Designing a nanobody against a MarR family regulator

The target is a MarR family transcriptional regulator from Methanomicrobiales: MYDLVSFVGRGGVRRRVIKGLIKPNSPTDLAKQLDIERSTVSRVILELAEKGLVECLTPDSRMGRYYRTTEIGRKVIDVIEGKGE

The starting nanobody binder, numbered sequentially along its chain, is: QVQLVESGGGLVQAGGSLRLSCAASGYTSNVAVYGWFRQAPGKEREGVAAMIVENGTELYADSVKGRFTISRDKGKNTVYLQMDSLKPEDTATYYCAARVRLSSGRLEYQWGQGTQVTVSS

Predicted structure:
Amino acid sequence: MYDLVSFVGRGGVRRRVIKGLIKPNSPTDLAKQLDIERSTVSRVILELAEKGLVECLTPDSRMGRYYRTTEIGRKVIDVIEGKGE
Amino acid sequence: QVQLVESGGGLVQAGGSLRLSCAASGYTSNVAVYGWFRQAPGKEREGVAAMIVENGTELYADSVKGRFTISRDKGKNTVYLQMDSLKPEDTATYYCAARVRLSSGRLEYQWGQGTQVTVSS
């Protein structure tokens, strides 16, 4: 948990991407919403997925890929933002 | 466990239409994504359409965009694939699929038995 918090917390793009996937979203739409290059968003999504912080809902590449922040990812966001009671 | 039963397949001429149905039963509250896949002889199974349950977002393979429409009747736990402007290359066995969250937290596909669609020229 603390290693994941540090990993996400060190990167402003990582924080924005993981928050932008709390609801299901695509790399293309997320990049537009965040005003970040699609290639950068896609790379960050893969990093987060490797850490179990986001997951692919639609792994078949023919339909495009939609991602969502996992339960662990949501807990990491809560820690970083200091959310309490 | 989710059980999926497809129906509505058949033979149709090129340019025609078919509507596939998929009745879902069991623990359907755990389904994150409903989808339609197809497999032609000698080819790999490929996704053609999907619906994200949480927000109703529809996804389509490029080969079917503008011709196929996925929809869902929440009251009957039924997912549909409306297939218009059919081409001979759409000939395949069509499978309904559900991406289900297991108690472990993992997402897993569960599949129907398939329904045959044949498009003649």
């Amino acid at each position: 948990m603390y290693d994941l918090v540090s990993f996400v917390g060190r990167g402003g793009v990582r924080r924005r991407v993981i928050k932008g996937l709390i609801k299901p979203n695509s790399p293309t739409d997320l990049a537009k919403q965040l005003d970040i290059e699609r290639s950068t968003v896609s790379r960050v999504i893969l990093e987060l997925a490797e850490k179990g912080l986001v997951e692919c809902l639609t792994p078949d590449s023919r339909m495009g890929r939609y991602y969502r922040t996992t339960e662990i990812g949501r807990k990491v966001i809560d820690v970083i933002e200091g959310k309490g009671e | 466990q989710v059980q999926l039963v497809e129906s509505g397949g058949g033979l149709v001429q090129a340019g025609g239409s078919l509507r596939l149905s998929c009745a879902a039963s069991g623990y359907t509250s755990n389904v994150a994504v409903y989808g339609w896949f197809r497999q032609a002889p000698g080819k790999e199974r490929e996704g053609v359409a999907a619906m994200i349950v949480e927000n109703g977002t529809e996804l389509y393979a490029d080969s079917v965009k503008g011709r196929f429409t996925i929809s869902r009747d929440k009251g009957k736990n039924t997912v549909y694939l409306q297939m218009d402007s059919l081409k001979p290359e759409d000939t395949a066995t069509y499978y309904c699929a559900a991406r289900v969250r297991l108690s472990s937290g993992r997402l897993e596909y569960q599949w129907g038995q398939g329904t045959q669609v044949t498009v003649s020229s």

All structures and outcomes here are computed predictions, not laboratory measurements.

Q: Binder E54 touches target P24 and forms a salt bridge with target R68, while binder R99 touches target P59 and hydrogen-bonds to the target's C56 backbone. What do E54W and R99M do?

A: The calculation strongly disfavors this mutant and cannot place it reliably on the target. Neither new side chain can reproduce the old polar interaction, which may be the reason.

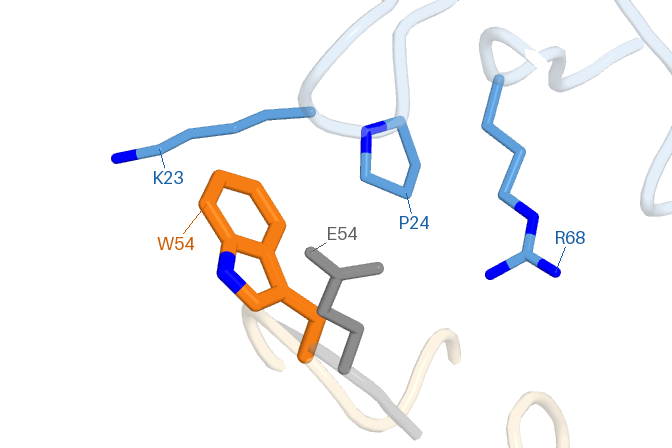
E54W is shown near target K23, P24 and R68, with the old side chain gray, the new one orange and the target residues blue. Each close-up shows one of several predicted models, with close polar atoms joined by dashes; a bond that most other predictions lack is treated as absent in the text.

Q: Binder I52 lies against target P24, L57 and Y66, and binder L59 also meets that tyrosine. How do I52V and L59H fare?

A: They are predicted to impair binding. V52 loses target P24, while H59 touches target T58 and Y66, and binder N55 gains a hydrogen bond to the tyrosine. The nonpolar contact given up by the shorter valine may outweigh those gains.

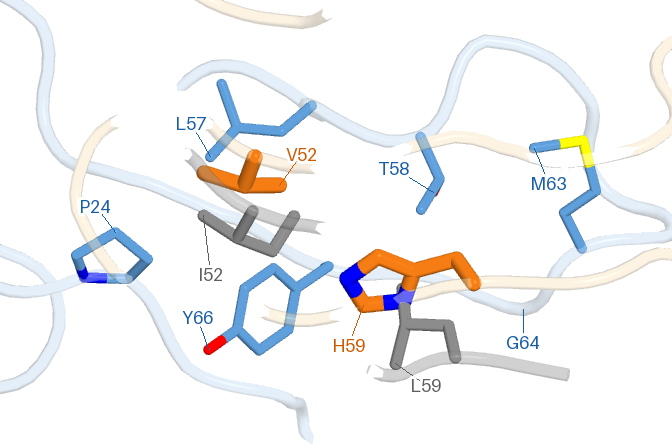
I52V and L59H are shown with target P24, L57, T58 and Y66.

Q: Suppose E54W, at the contact with target P24 and R68, comes with Y109L, which replaces a binder tyrosine resting on target P59. What follows?

A: Predicted binding is greatly impaired, and no dependable complex emerges. Both mutants with W54 behave this way, casting suspicion on its bulk, though neither tests it alone.

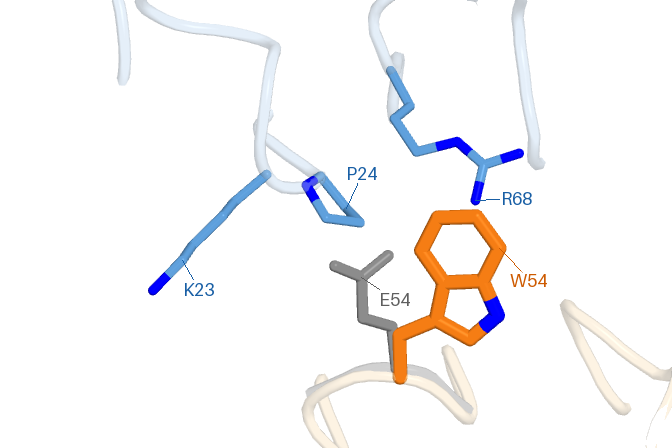
E54W is laid onto the parent's pose beside target K23, P24 and R68.

Q: Binder V33 touches target L57. Binder R101 forms a salt bridge with target E55 but lies near the like charge of target R68. What about V33I with R101Q?

A: This pair is strongly disfavored by the calculation, leaving the binding arrangement uncertain. Glutamine would remove both the repulsion and the salt bridge, and the bridge may matter more.

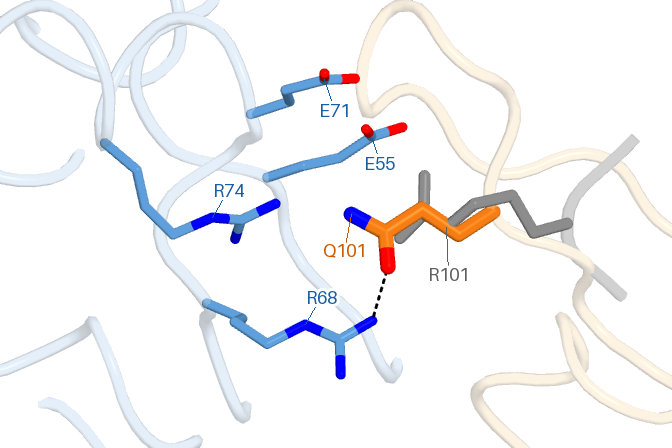
R101Q appears with target E55, R68, E71 and R74.

Q: In the binder's CDR3 loop, L107 leans on target E55 and Y109 on target P59. What comes of L107F and Y109N?

A: The calculation disfavors them. F107 adds target L57 and binder F37 picks up target P59, but N109 only grazes that proline. Aromatic rings sit well against proline, so losing the tyrosine is a plausible cost.

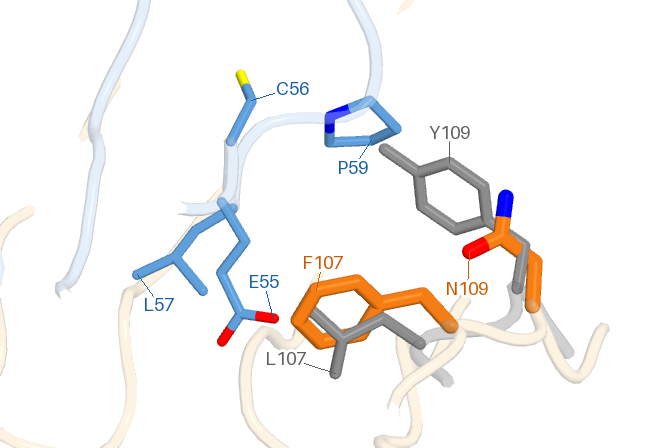
L107F and Y109N are drawn with target E55, L57 and P59.

Q: Binder A32 and S104 have no lasting target contact, while binder R99 meets target P59 and the C56 backbone. What happens with A32L, R99F and S104T?

A: Predicted binding is essentially unchanged, so the parent sequence stays. L32 brushes target E55, L57 and R68, F99 covers target L57 and P59, and T104 remains unengaged. New nonpolar contact may offset the loss of the backbone hydrogen bond and of a salt bridge from binder E46 to target R62.

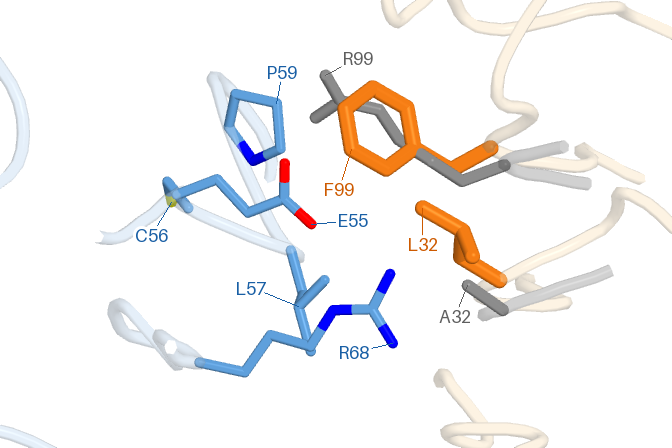
R99F and A32L are shown among target E55, L57, P59 and R68.

Q: Target E55 pairs with the charge of binder R101 and touches binder L107. What if R101Y and L107R move the arginine along the loop?

A: The move is predicted to impair binding severely, and no trustworthy pose results. An arginine at 107 apparently cannot stand in for the one at 101, or the leucine is needed in its own right.

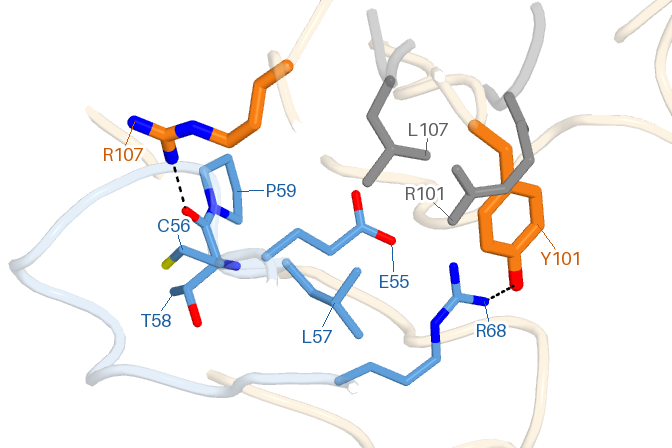
R101Y and L107R appear beside target E55, L57 and R68.

Q: Binder V33 sits against target L57, and binder L107 against target E55. How are V33W and L107K received?

A: They are heavily disfavored by the calculation, which finds no convincing placement. Tryptophan may be too large for the valine's space, although the lysine could also contribute.

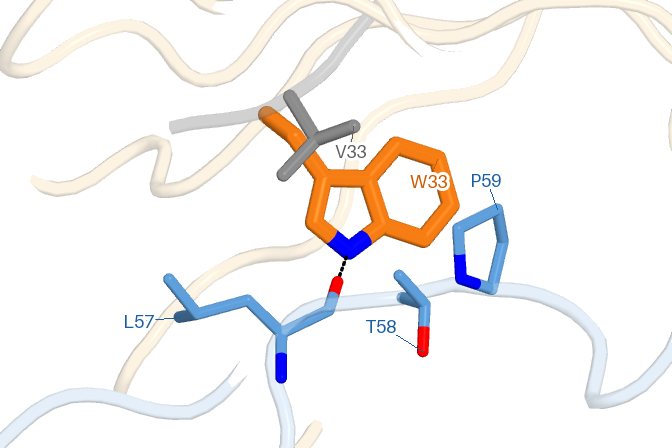
V33W is drawn with target L57, T58 and P59.

Q: Consider L107W and Y109E, again at the binder's contacts with target E55 and P59. Which way does this mutant go?

A: It is predicted to impair binding. W107 meets target L57 instead of E55, E109 holds no steady contact, and binder E46 loses its bridge to target R62. A charged glutamate is probably a poor substitute for a ring beside proline.

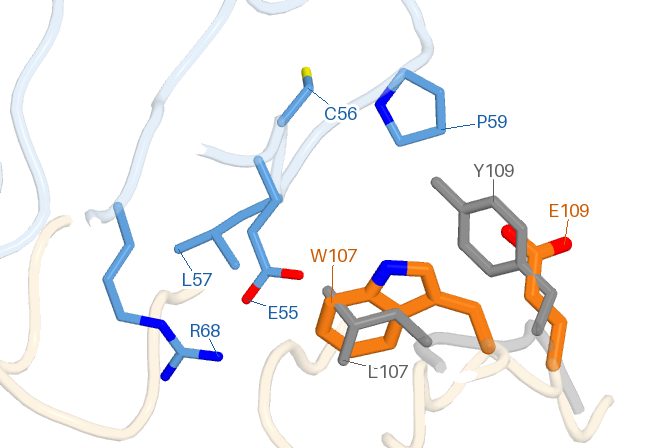
L107W and Y109E are shown near target E55, L57 and P59.

Q: What if R101H and L107F change both binder partners of target E55, while Y109K replaces the ring on target P59?

A: The calculation strongly disfavors the combination and leaves its position unresolved. Histidine is shorter than arginine and mostly neutral, so a lost salt bridge is one possible cause among these changes.

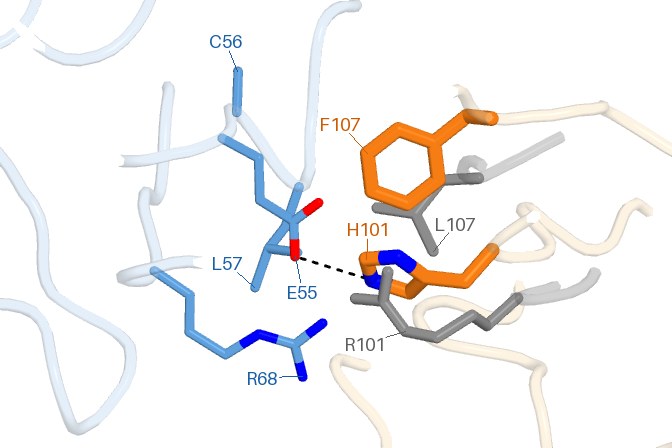
L107F and R101H appear with target E55, L57 and R68.

Q: Binder N30 and A32 make no steady contact, and binder T57 touches target Y66. What do N30S, A32L and T57I bring?

A: They are predicted to improve binding, and this mutant becomes the parent sequence. S30 stays unengaged, L32 reaches target L57, and I57 keeps target Y66. Extra nonpolar surface against leucine and tyrosine may explain the gain, though no replacement is isolated. It comes despite binder E46 losing its salt bridge, binder R99 its hydrogen bond, and binder I52 its contact with target L57.

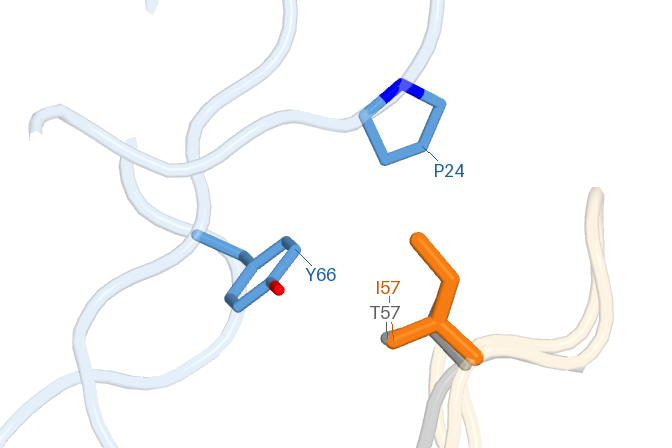
T57I is shown beside target P24 and Y66.

Q: Binder L59 now lies among target T58, M63 and Y66. Binder E54 still meets target P24 and R68, and binder R99 meets target P59. What about E54I, L59D and R99I?

A: Predicted binding suffers greatly, with no reliable structure to inspect. Aspartate would put a charge in a largely nonpolar patch, and isoleucine offers target R68 no polar partner; either could be costly.

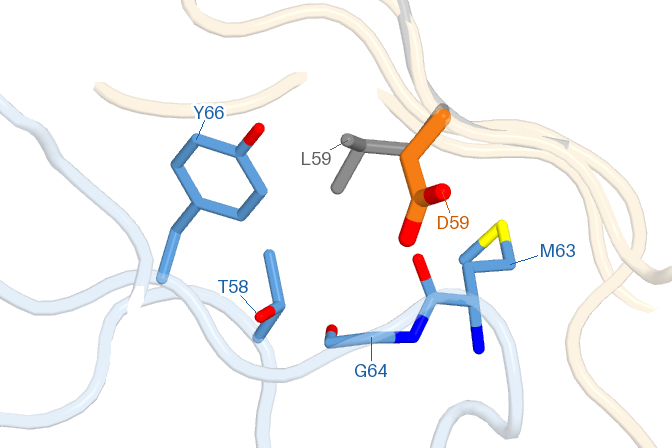
L59D is laid onto the parent's pose near target T58, M63 and Y66.

Q: E54D shortens the binder's partner for target R68, L59E puts an acid by target T58, M63 and Y66, and R101L replaces the partner of target E55. What is the result?

A: The mutant is strongly disfavored by the calculation, and its contacts cannot be assigned. Burying a charge at 59 may hurt, and the result fits the earlier mutants that give up binder R101.

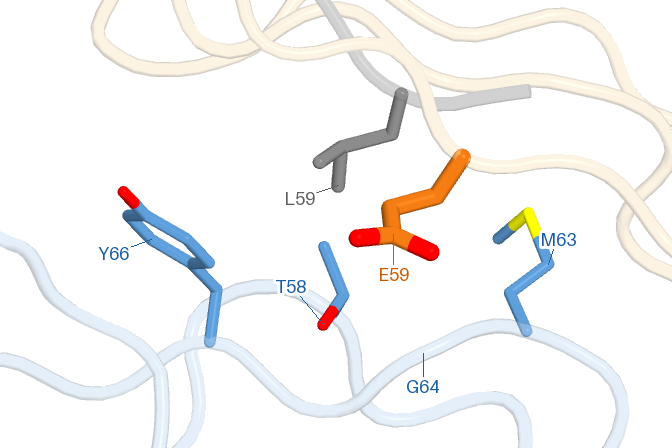
L59E is drawn with target T58, M63, G64 and Y66.

Q: Binder L32 and V33 both touch target L57. How do the aromatic replacements L32W and V33Y perform?

A: They are predicted to impair binding sharply, and the complex is left ill defined. Two large neighboring rings may crowd the space around the target leucine.

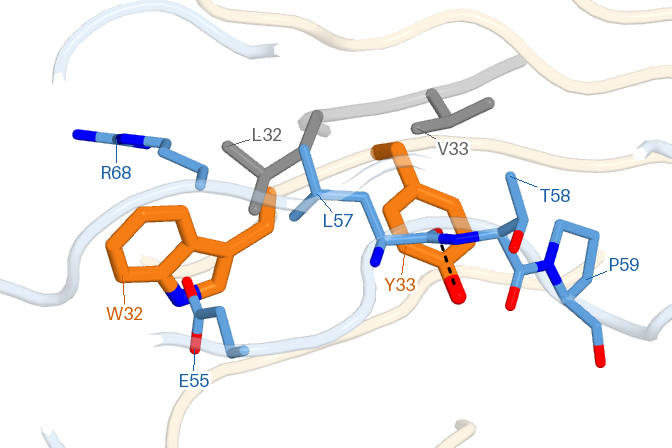
V33Y and L32W appear near target E55, L57, P59 and R68.

Q: Binder A50 touches target M63, and binder E54 has its contact with target P24 and its salt bridge to R68. What do A50L and E54Q do?

A: The calculation favors them, and both enter the parent sequence. L50 spans target T58 and M63, and binder A61 also meets that methionine. Q54 keeps target P24 and hydrogen-bonds to target R68 and the I22 backbone. Meanwhile, binder F37 and G47 release target S61, and binder Y109 loses a hydrogen bond to the target's P59 backbone.

Leucine may fill space that alanine leaves empty, while glutamine keeps glutamate's reach and can both donate and accept hydrogen bonds. The credit cannot be divided, but position 54 evidently need not be charged.

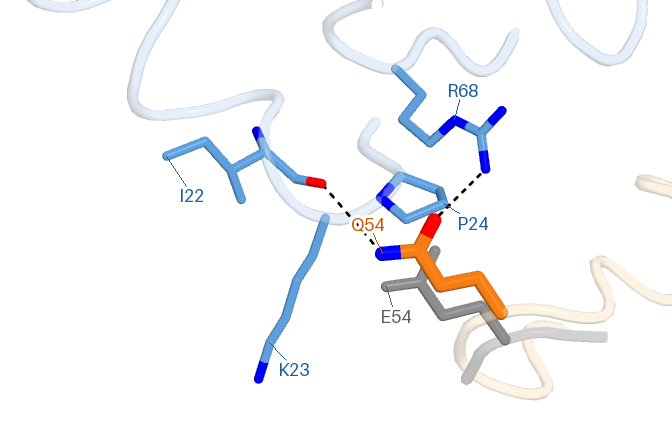
E54Q is shown with target I22, K23, P24 and R68.

Q: Binder N55 touches target P24 and hydrogen-bonds to its backbone, while binder Y109 now only skims target L57 and P59. What follows from N55Q and Y109I?

A: A large loss of binding is predicted. Q55 keeps the asparagine's interactions, I109 has no lasting contact, and binder Q54 loses its bond to target I22. The longer amide may disturb its neighbor, but these modest changes do not explain so large an effect.

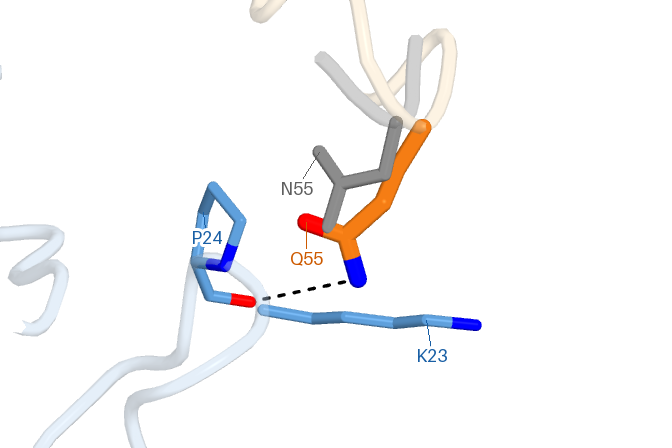
N55Q is drawn beside target K23 and P24.

Q: Binder L32 rests on target L57 and binder R99 on target P59. How do L32Q and R99F fare?

A: This mutant is favored by the calculation and becomes the parent sequence. Q32 hydrogen-bonds to target R68, while F99 lies across target L57 and P59. Since R99F brings no net gain in the earlier mutant with L32, the replacements may be complementary, the ring covering the target leucine while glutamine serves the arginine. Other positions also differ between those mutants, so this remains an inference.

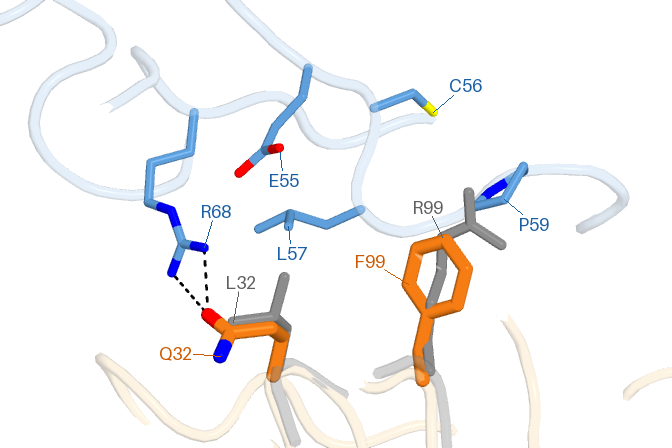
R99F and L32Q appear with target L57, P59 and R68.

Q: N55I replaces the binder's hydrogen-bond donor to the target's P24 backbone, and F99K replaces its ring on target L57 and P59. What happens?

A: Together they are predicted to impair binding greatly. I55 touches target P24 and Y66 without the hydrogen bond. K99 keeps target L57 and bonds to the target backbone at C56 and L57, but leaves P59. Those bonds may not repay the lost interactions and the cost of stripping water from lysine.

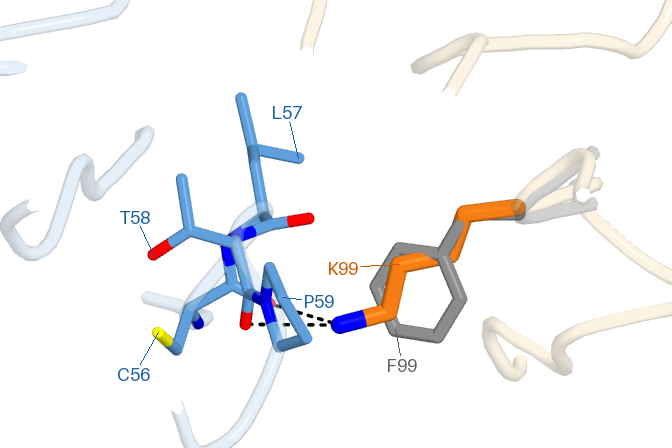
F99K is shown near target C56, L57, T58 and P59.

Q: Binder V33 touches target L57, binder L59 meets target T58, M63 and Y66, and binder Y109 grazes target P59. What about V33I, L59M and Y109N?

A: The calculation strongly disfavors this mutant. I33 keeps target L57, but M59 loses target M63 and N109 disengages. Binder L50 shifts from target T58 to P59, while binder F99 and L107 lose target L57 and E55, respectively. Small changes of shape may be unseating several loops at once.

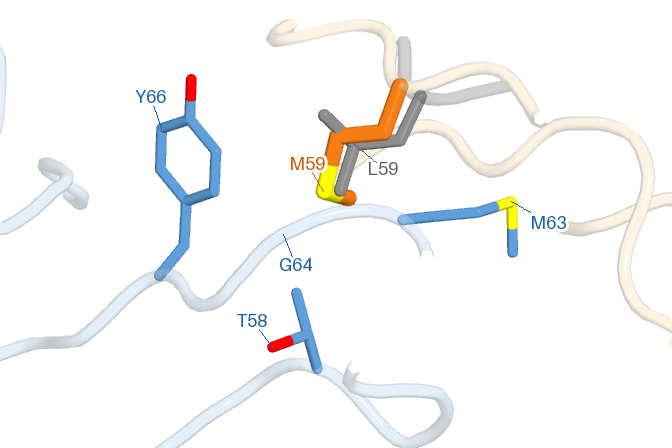
L59M is drawn with target T58, M63, G64 and Y66.

The best design overall, strongly favored by the calculation over the start, carries N30S, A32Q, A50L, E54Q, T57I and R99F: QVQLVESGGGLVQAGGSLRLSCAASGYTSSVQVYGWFRQAPGKEREGVALMIVQNGIELYADSVKGRFTISRDKGKNTVYLQMDSLKPEDTATYYCAAFVRLSSGRLEYQWGQGTQVTVSS

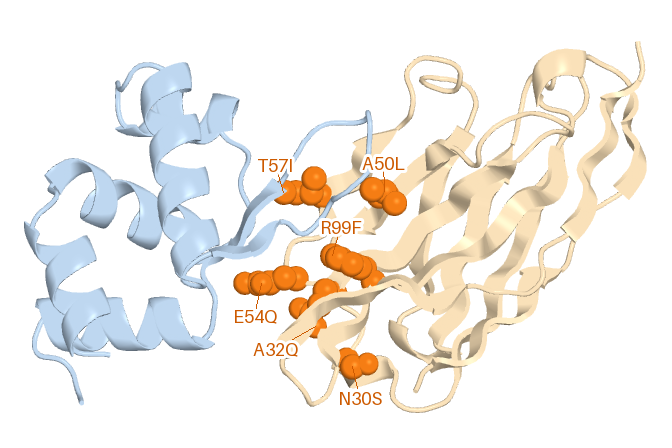
The final complex shows the target in pale blue and the binder in pale orange, with side chains that differ from the start as orange spheres.

Against this target, the predictions favor well-fitted nonpolar side chains over two patches. Binder L50, I52, I57 and L59, helped by A61, cover target P24, T58, M63 and Y66. A compact V33 and an aromatic F99 on the binder cover target L57 and P59. Around these patches, the predictions favor specific polar partners: binder Q32 and Q54 for target R68, binder N55 for the target's P24 backbone, and a positive binder R101 for target E55.

They also favor keeping binder L107 and Y109, though the tyrosine's light contact does not explain its apparent value. The binder changes to avoid are enlarging V33, putting an acid at 59, placing a bulky, nonpolar or shorter side chain at 54, and giving up R101. Every mutant combines replacements, so each preference is a pattern in the predictions and not an isolated effect.